# Substitutions in a minibinder against a DUF4783 protein

A tyrosine, flanked by hydrophobic side chains and ringed by charged ones, lies on the strands that form this binding site. The target is the DUF4783 domain-containing protein of Sphingobacteriales bacterium UPWRP_1, and the binder is a 66-residue design with two helices. All structures and binding effects described here are computed, not measured.

Target sequence: MKKLFWSAIVMVTFLLTMPMQAQSNINESVRTALKSGNAASLAQYLAANIDIVTPDDDDRFSKTEAVLKLSHFFAQYRPTSFVIKHETNAPNGARYLIGNLGTSGGIFRTSMLIRNNAIVEIAFEQ

Starting binder: MPPLSEGDKKALRRNALRNAKHMLDEIDAEIKANPGDPEKLKELEEERKEVEEAFRDIMQAVADDQ

Structure prediction before any mutation:
Amino acid sequence: MKKLFWSAIVMVTFLLTMPMQAQSNINESVRTALKSGNAASLAQYLAANIDIVTPDDDDRFSKTEAVLKLSHFFAQYRPTSFVIKHETNAPNGARYLIGNLGTSGGIFRTSMLIRNNAIVEIAFEQ
Amino acid sequence: MPPLSEGDKKALRRNALRNAKHMLDEIDAEIKANPGDPEKLKELEEERKEVEEAFRDIMQAVADDQ
């Protein structure tokens, strides 16, 4: 048996198992980013312009500015846990997500609005 | 899955309305920037409709969570 045939079989198996994870992981990326306080990992899911609500911000920002504002919020209120409490979908791909972000400064209600597979608003409120 | 609290409903309604207003204002600005482009204007009117529908659907989903 030649090594080339073995390599082709393994490569096909990997290709079949990877695509589903990439397409369904916005919630996983949100959970990971919020639990770790890593705003940069959200960037690929943010709309070009996005509304950010925190104790210090209530405004519309570019994606680049939004990452900086989220990073600042996480530095000020260091995350310790994140739990999704409720989510829904609408017929045209609009949906929302509500969760609780546990932080060094207390629990924040976290809400996200998602349209066309992009986050258009993130709010952290007490 | 537990129902939304009144605080959750209030936050979602306020945030959805604010987001819709911001998005519609951007679409309106783009319409003003493209007065002689019929295909662009058609695209922008469809986008406006989608934003309004998304807002209405979110508000209905919040209302139905009782």

At the start, that tyrosine, target Tyr96, touches binder Leu4, Leu12 and Val62. Each variant is made from the incumbent, meaning the best design so far, and is compared with it.

1. Binder Gly7, in the first helix, only grazes target Arg109. What does Gly7→Asp do? Prediction: Binding is stronger, and this variant becomes the incumbent. Asp7 still only grazes Arg109, but binder Ala11 now rests against that arginine. Binder Leu4 loses contact with target Ile98, and binder Asn15 loses its hydrogen bond to target Glu125. The contacts offer no clear explanation, though replacing a flexible glycine may steady the helix, and a negative charge may suit the nearby arginine.

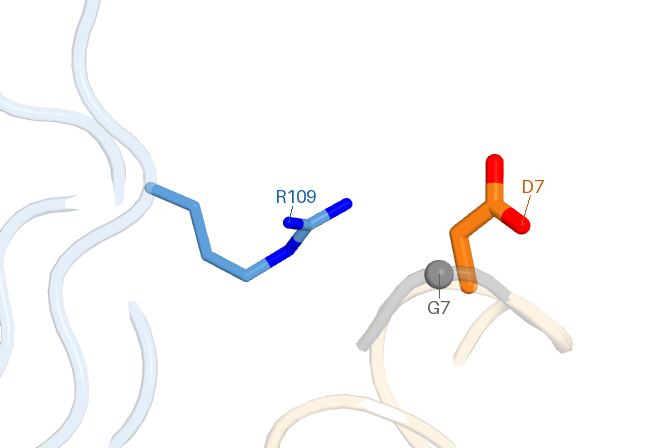
Gly7→Asp beside target Arg109, with the old residue in gray, the new one in orange and the target's in blue. These views use one predicted model apiece and draw its polar contacts as dashes; the text follows the consensus of the predictions, so the two can differ.

2. In the first helix, binder Ala11 rests against target Arg109, and binder Arg14 forms a salt bridge with target Glu125. How do Ala11→Ser and Arg14→Glu fare together? Prediction: The pair makes predicted binding much weaker and is dropped. Ser11 hydrogen-bonds to both target residues, while Glu14 has no lasting partner. Putting a negative charge near Glu125 is a plausible cause, but the effects of the two substitutions cannot be separated.

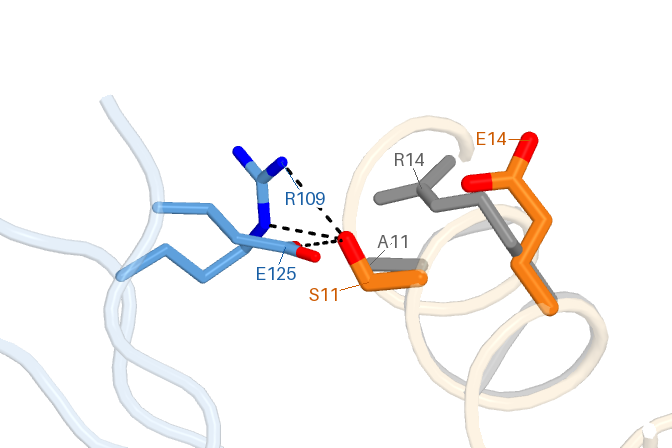
Ala11→Ser and Arg14→Glu, with target Arg109 and Glu125.

3. Binder Ala54, in the second helix, lies against target Arg115. What follows from Ala54→Thr? Prediction: Binding is far weaker, so alanine stays. Thr54 hydrogen-bonds to target Asn92 instead, and packing is lost between binder Leu4 and target Tyr96 and between binder Asn19 and target Val120. The larger, branched side chain may nudge the binder out of its close fit.

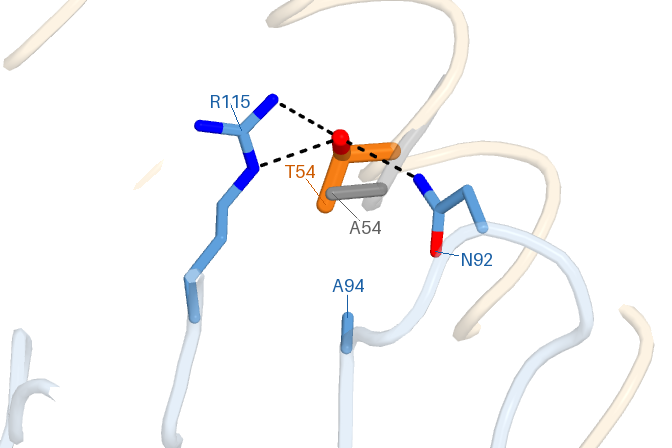
Ala54→Thr among target Asn92, Ala94 and Arg115.

4. Binder Pro38, in the second helix, makes no persistent contact with the target. What is the effect of Pro38→Lys? Prediction: Binding is about the same, and the incumbent stands. Lysine finds no partner either, although binder Leu4 regains contact with target Ile98. The position is probably too remote for its charge to matter.

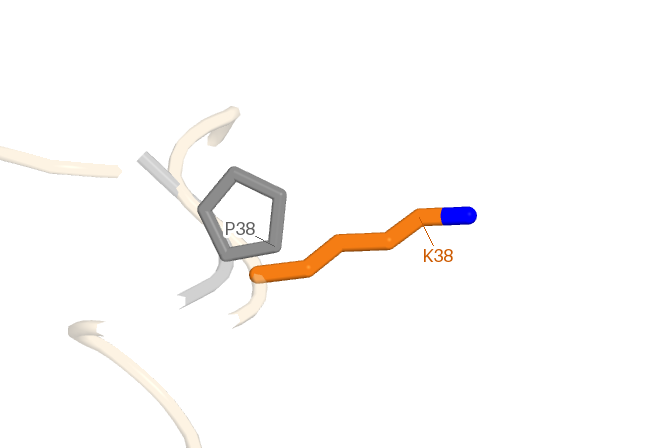
Pro38→Lys, with no target residue near enough to be drawn.

5. Binder Glu26, in the first helix, forms a salt bridge with target Arg60. How does Glu26→Asp compare? Prediction: Little changes in predicted binding, and Glu26 is retained. Asp26 keeps the salt bridge and lies against Arg60, while binder Leu4 again touches target Ile98. The long, flexible arginine can apparently reach an acid of either length.

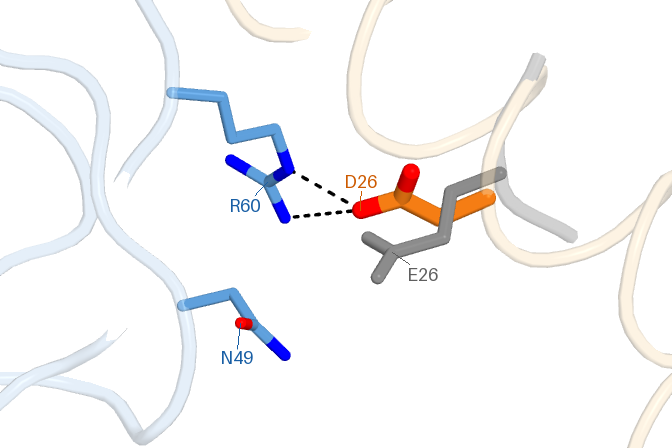
Glu26→Asp near target Asn49 and Arg60.

6. From the second helix, binder Glu50 makes a salt bridge to target Arg115. What happens with Glu50→Asn? Prediction: Binding is essentially unchanged, and the substitution is not adopted. Neutral Asn50 only brushes Arg115, and binder Leu4 picks up target Ile98. The bridge seems to add little, as is common when water competes for both charges.

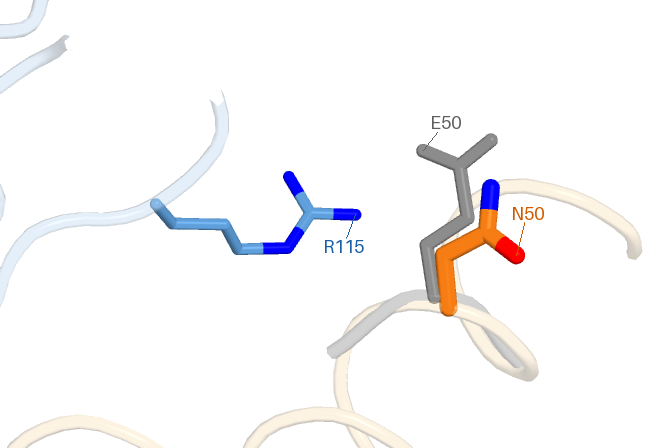
Glu50→Asn beside target Arg115.

7. Binder Glu53, in the second helix, lightly touches target Asn92, and binder Asp65, in the closing loop, hydrogen-bonds to target His86. What comes of combining Glu53→Gln with Asp65→Ala? Prediction: Together they give stronger predicted binding, and both pass into the new incumbent. Gln53 has no lasting target contact, and Ala65 merely skims target His86 and Tyr96. These contacts do not explain the gain. Shedding two negative charges may help, but neither substitution can be credited alone.

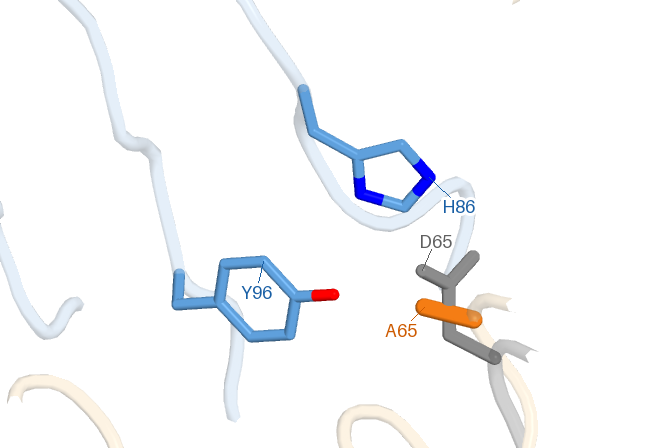
Asp65→Ala, with target His86 and Tyr96.

8. Binder Ile58, in the second helix, sits against target Ala94 and Tyr96. Where does Ile58→Val leave the design? Prediction: Binding is weaker, and the incumbent keeps its isoleucine. Val58 still meets Ala94 but no longer reaches Tyr96. Being one carbon smaller, valine probably leaves part of the aromatic ring uncovered.

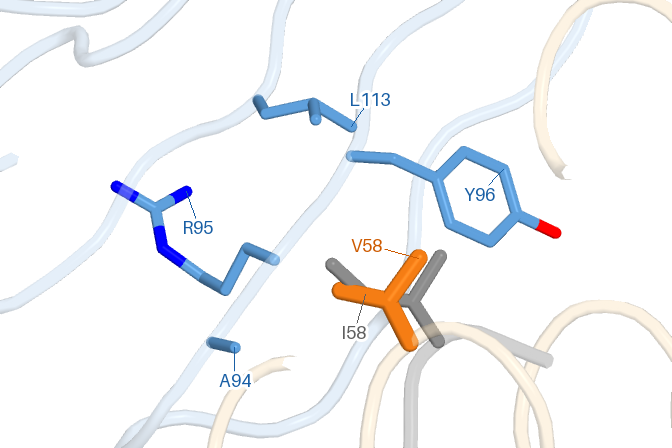
Ile58→Val among target Ala94, Arg95, Tyr96 and Leu113.

9. In the current incumbent, first-helix Glu26 both lies against target Arg60 and pairs with its charge. What does Glu26→Asp do in this setting? Prediction: Binding again holds level, so the incumbent is unchanged. Asp26 preserves both interactions. Binder Asn15 gains a hydrogen bond to target Glu125, and binder Met1 loses contact with target His86. The two acids appear interchangeable here.

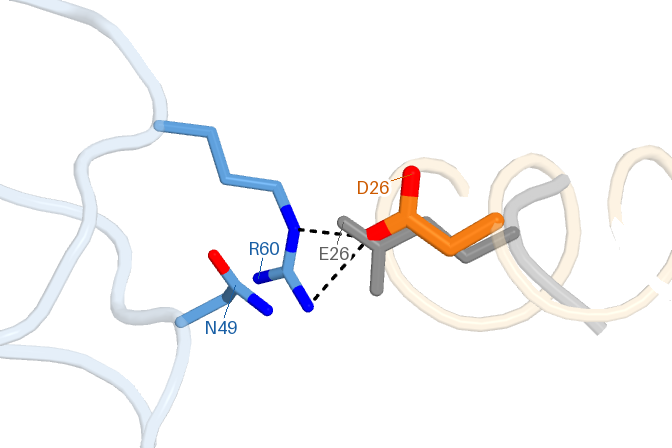
Glu26→Asp, shown with target Asn49 and Arg60.

10. Binder Phe55, in the second helix, has no regular contact with the target. How does Phe55→His turn out? Prediction: The variant binds more weakly and is set aside. His55 does not engage the target either. Binder Glu50 loses its bridge to target Arg115, and binder Asn15 gains a hydrogen bond to target Glu125. Since variant 6 gives up that bridge harmlessly, a likelier cause is that polar histidine supports the packing between the binder's own helices less well.

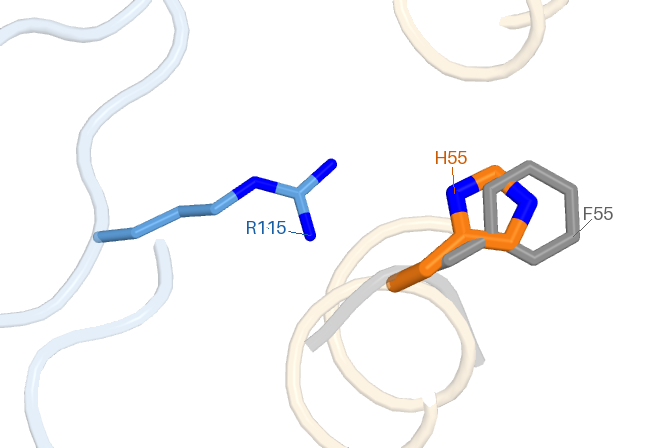
Phe55→His near target Arg115, with the old binder superimposed on the new pose.

11. Binder Asn15, in the first helix, hydrogen-bonds to target Ser111 and rests on target Glu121. What is expected of Asn15→Asp? Prediction: Binding is much weaker, and Asn15 remains. The variant cannot be placed reliably on the target, so its contacts are unknown. Aspartate has nearly the same shape, but it trades a hydrogen-bond donor for a negative charge, which target Glu121 and Glu125 probably repel.

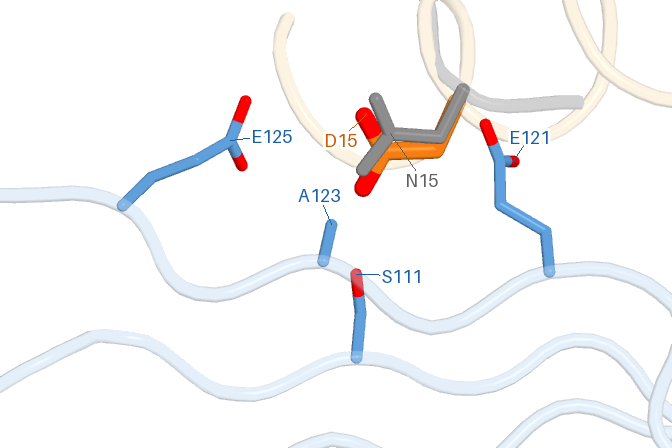
Asn15→Asp, overlaid on the earlier design's pose, with target Ser111, Glu121, Ala123 and Glu125.

12. Midway along the first helix, binder Arg18 forms salt bridges with target Asp58 and Glu121. What does Arg18→Pro bring? Prediction: Far weaker binding is computed, and the incumbent stays. No dependable arrangement of the complex emerges. Proline cannot pair with either acid and lacks the backbone hydrogen that a helix needs, so lost charge and distorted shape may both contribute.

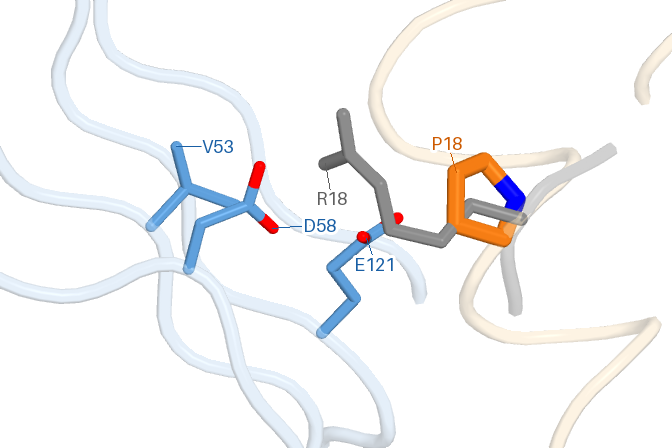
Arg18→Pro, placed on the earlier design's pose, with target Val53, Asp58 and Glu121.

13. Binder Glu26, in the first helix, pairs with target Arg60, while binder Val62, in the second, touches target Tyr96. How does the design respond to Glu26→Asp plus Val62→Ile? Prediction: Binding becomes much weaker, and neither is kept. Both new residues hold the old contacts, but others change. Binder Leu4, Asp8 and Asn15 lose their respective contacts with target Tyr96, Ile98 and Ser111. Binder Met1 now meets target Lys85, and binder Asn15 and the Ala16 backbone hydrogen-bond to target Glu125 and Tyr96, respectively. Because Glu26→Asp alone is neutral in variant 9, suspicion falls on Ile62, whose extra bulk may alter how the binder sits.

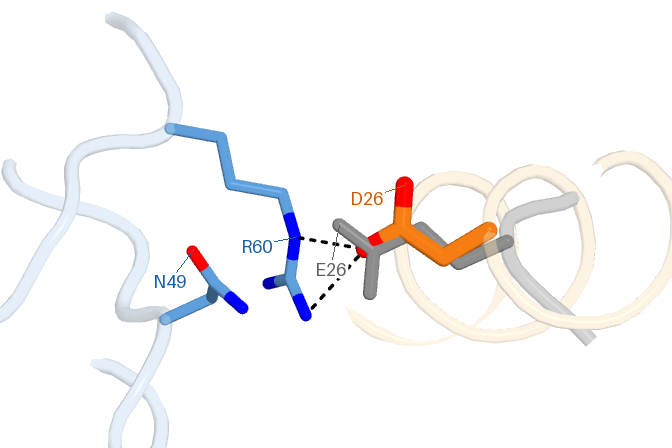
The Glu26→Asp substitution of this pair, with target Asn49 and Arg60.

14. Along the first helix, binder Arg18 bridges to target Asp58 and Glu121, and binder Glu26 to target Arg60. What results from Arg18→Tyr with Glu26→His? Prediction: Binding is far weaker than the incumbent's, and both are discarded. The binder shifts, leaving Tyr18 just in reach of target Glu125. His26 hydrogen-bonds to target Asp51 and Asp58 and also lies against Asp59 and Arg60. Binder Ala16 and Asn19 gain contacts with target Tyr96, but binder Leu4 leaves that ring, and binder Asp8 parts from target Lys85 and Ile98. The new contacts apparently cannot repay the lost charge pairs, though each substitution's share is unknown.

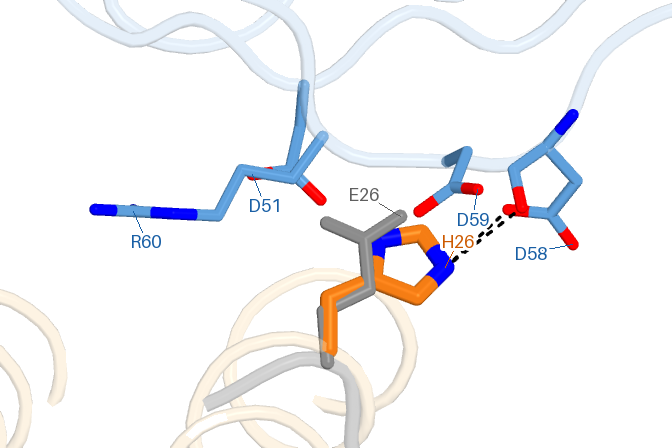
Glu26→His with target Asp51, Asp58, Asp59 and Arg60, the old binder superimposed on the new pose.

15. Binder Asn19, in the first helix, hydrogen-bonds to target Asp51 and the backbone of target Val120, nestling against Leu113, Val120 and Glu121. How does Asn19→Arg fare? Prediction: This variant has much weaker predicted binding and is not carried forward. It has no trustworthy bound position. Although acids lie nearby, arginine is probably too long to reproduce the hydrogen bonds of a compact amide in this space.

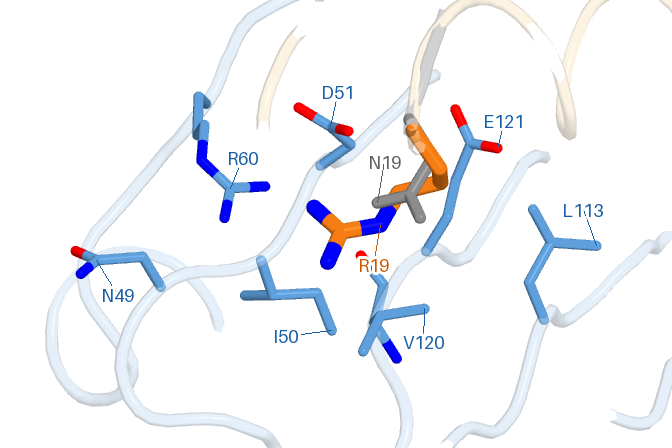
Asn19→Arg, overlaid on the earlier design's pose, among target residues including Asp51, Leu113, Val120 and Glu121.

16. Binder Ala16, in the first helix, makes only glancing contact with target Leu113 and Glu121. What is the effect of Ala16→Leu? Prediction: Binding weakens greatly, so alanine is retained. The modelled complex is too uncertain to supply contacts. Light contact need not mean spare room, and leucine may wedge the helix away from the target's strands.

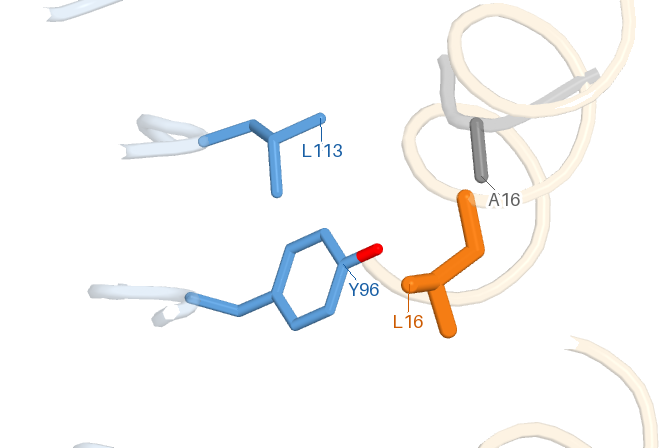
Ala16→Leu beside target Tyr96 and Leu113.

17. The incumbent's first helix still uses Asn19 to hydrogen-bond to target Asp51 and the Val120 backbone. What about Asn19→Asp? Prediction: Binding is far weaker, and the incumbent holds. No reliable placement is found. Aspartate matches asparagine in size, but its side chain cannot donate hydrogen bonds and would face target Asp51 and Glu121 with like charge. Taken with variant 15, this suggests that the position needs both compact size and a neutral donor.

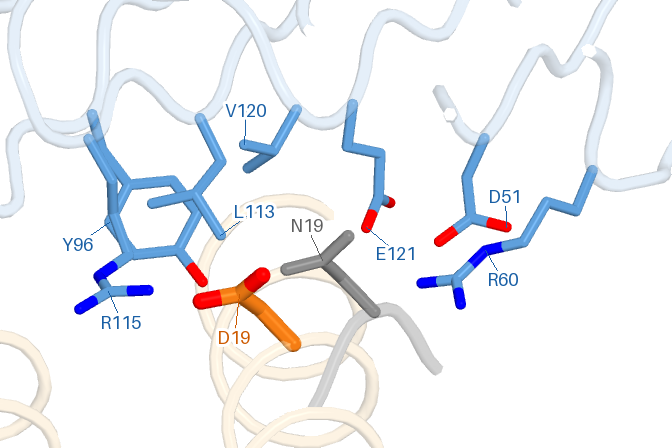
Asn19→Asp, placed on the earlier design's pose, among target residues including Asp51, Leu113, Val120 and Glu121.

18. Binder Met1, in the opening loop, leans on target His86. What does Met1→Gln do? Prediction: Binding is stronger, making this variant the incumbent. Gln1 stays against His86 while adding hydrogen bonds to it and to the backbone of target Glu87, and binder Pro2 now meets target Lys85. Glutamine has a reach similar to methionine's, and its polar tip probably helps anchor the end of the chain.

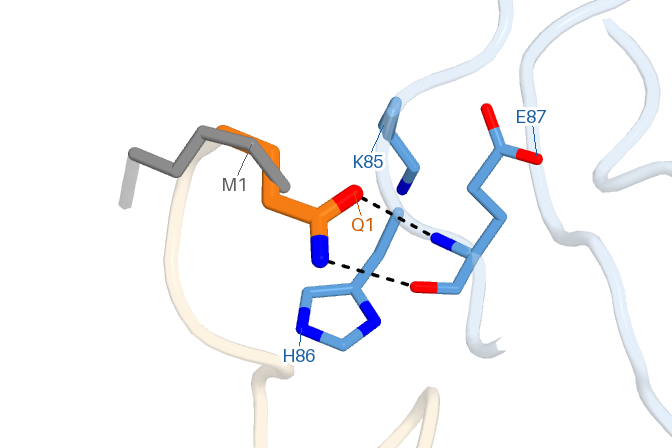
Met1→Gln with target Lys85, His86 and Glu87.

The best design overall is variant 18, which carries Met1→Gln, Gly7→Asp, Glu53→Gln and Asp65→Ala. Its predicted binding is much stronger than that of the starting binder, and its interface is modelled with confidence.

Final binder: QPPLSEDDKKALRRNALRNAKHMLDEIDAEIKANPGDPEKLKELEEERKEVEQAFRDIMQAVADAQ

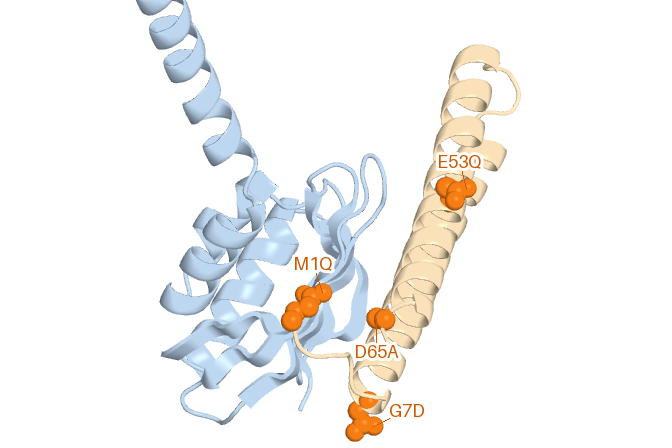
The whole final complex, with the target in pale blue, the binder in pale orange and the side chains that differ from the start as orange spheres.

Against this target, the predictions favor a first helix with closely matched polar groups. At its center are the binder's neutral amides, Asn15 at target Ser111 and Asn19 at target Asp51 and Val120. Complementary charges surround them: binder Asp8 meets target Lys85 and Arg109, binder Arg14 meets target Glu125, and binder Arg18 meets target Asp58 and Glu121. Either acid serves at binder position 26, opposite target Arg60, whereas the salt bridge from binder Glu50 appears dispensable.

Around target Tyr96, the favored design keeps a hydrophobic cover of binder Leu4, Leu12, Ile58 and Val62, with small alanines at binder positions 16 and 54 and Phe55 probably bracing the fold. Toward the edges, the predictions prefer binder Gln1, Asp7, and Gln53 together with Ala65. They argue against acids at binder positions 15 and 19, extra bulk at 16, 19, 54 and probably 62, a shorter side chain at 58, histidine at 55 and proline at 18. Every variant that gives up binder Arg14 or Arg18 has much weaker predicted binding, so those charges are best kept facing the target's acids.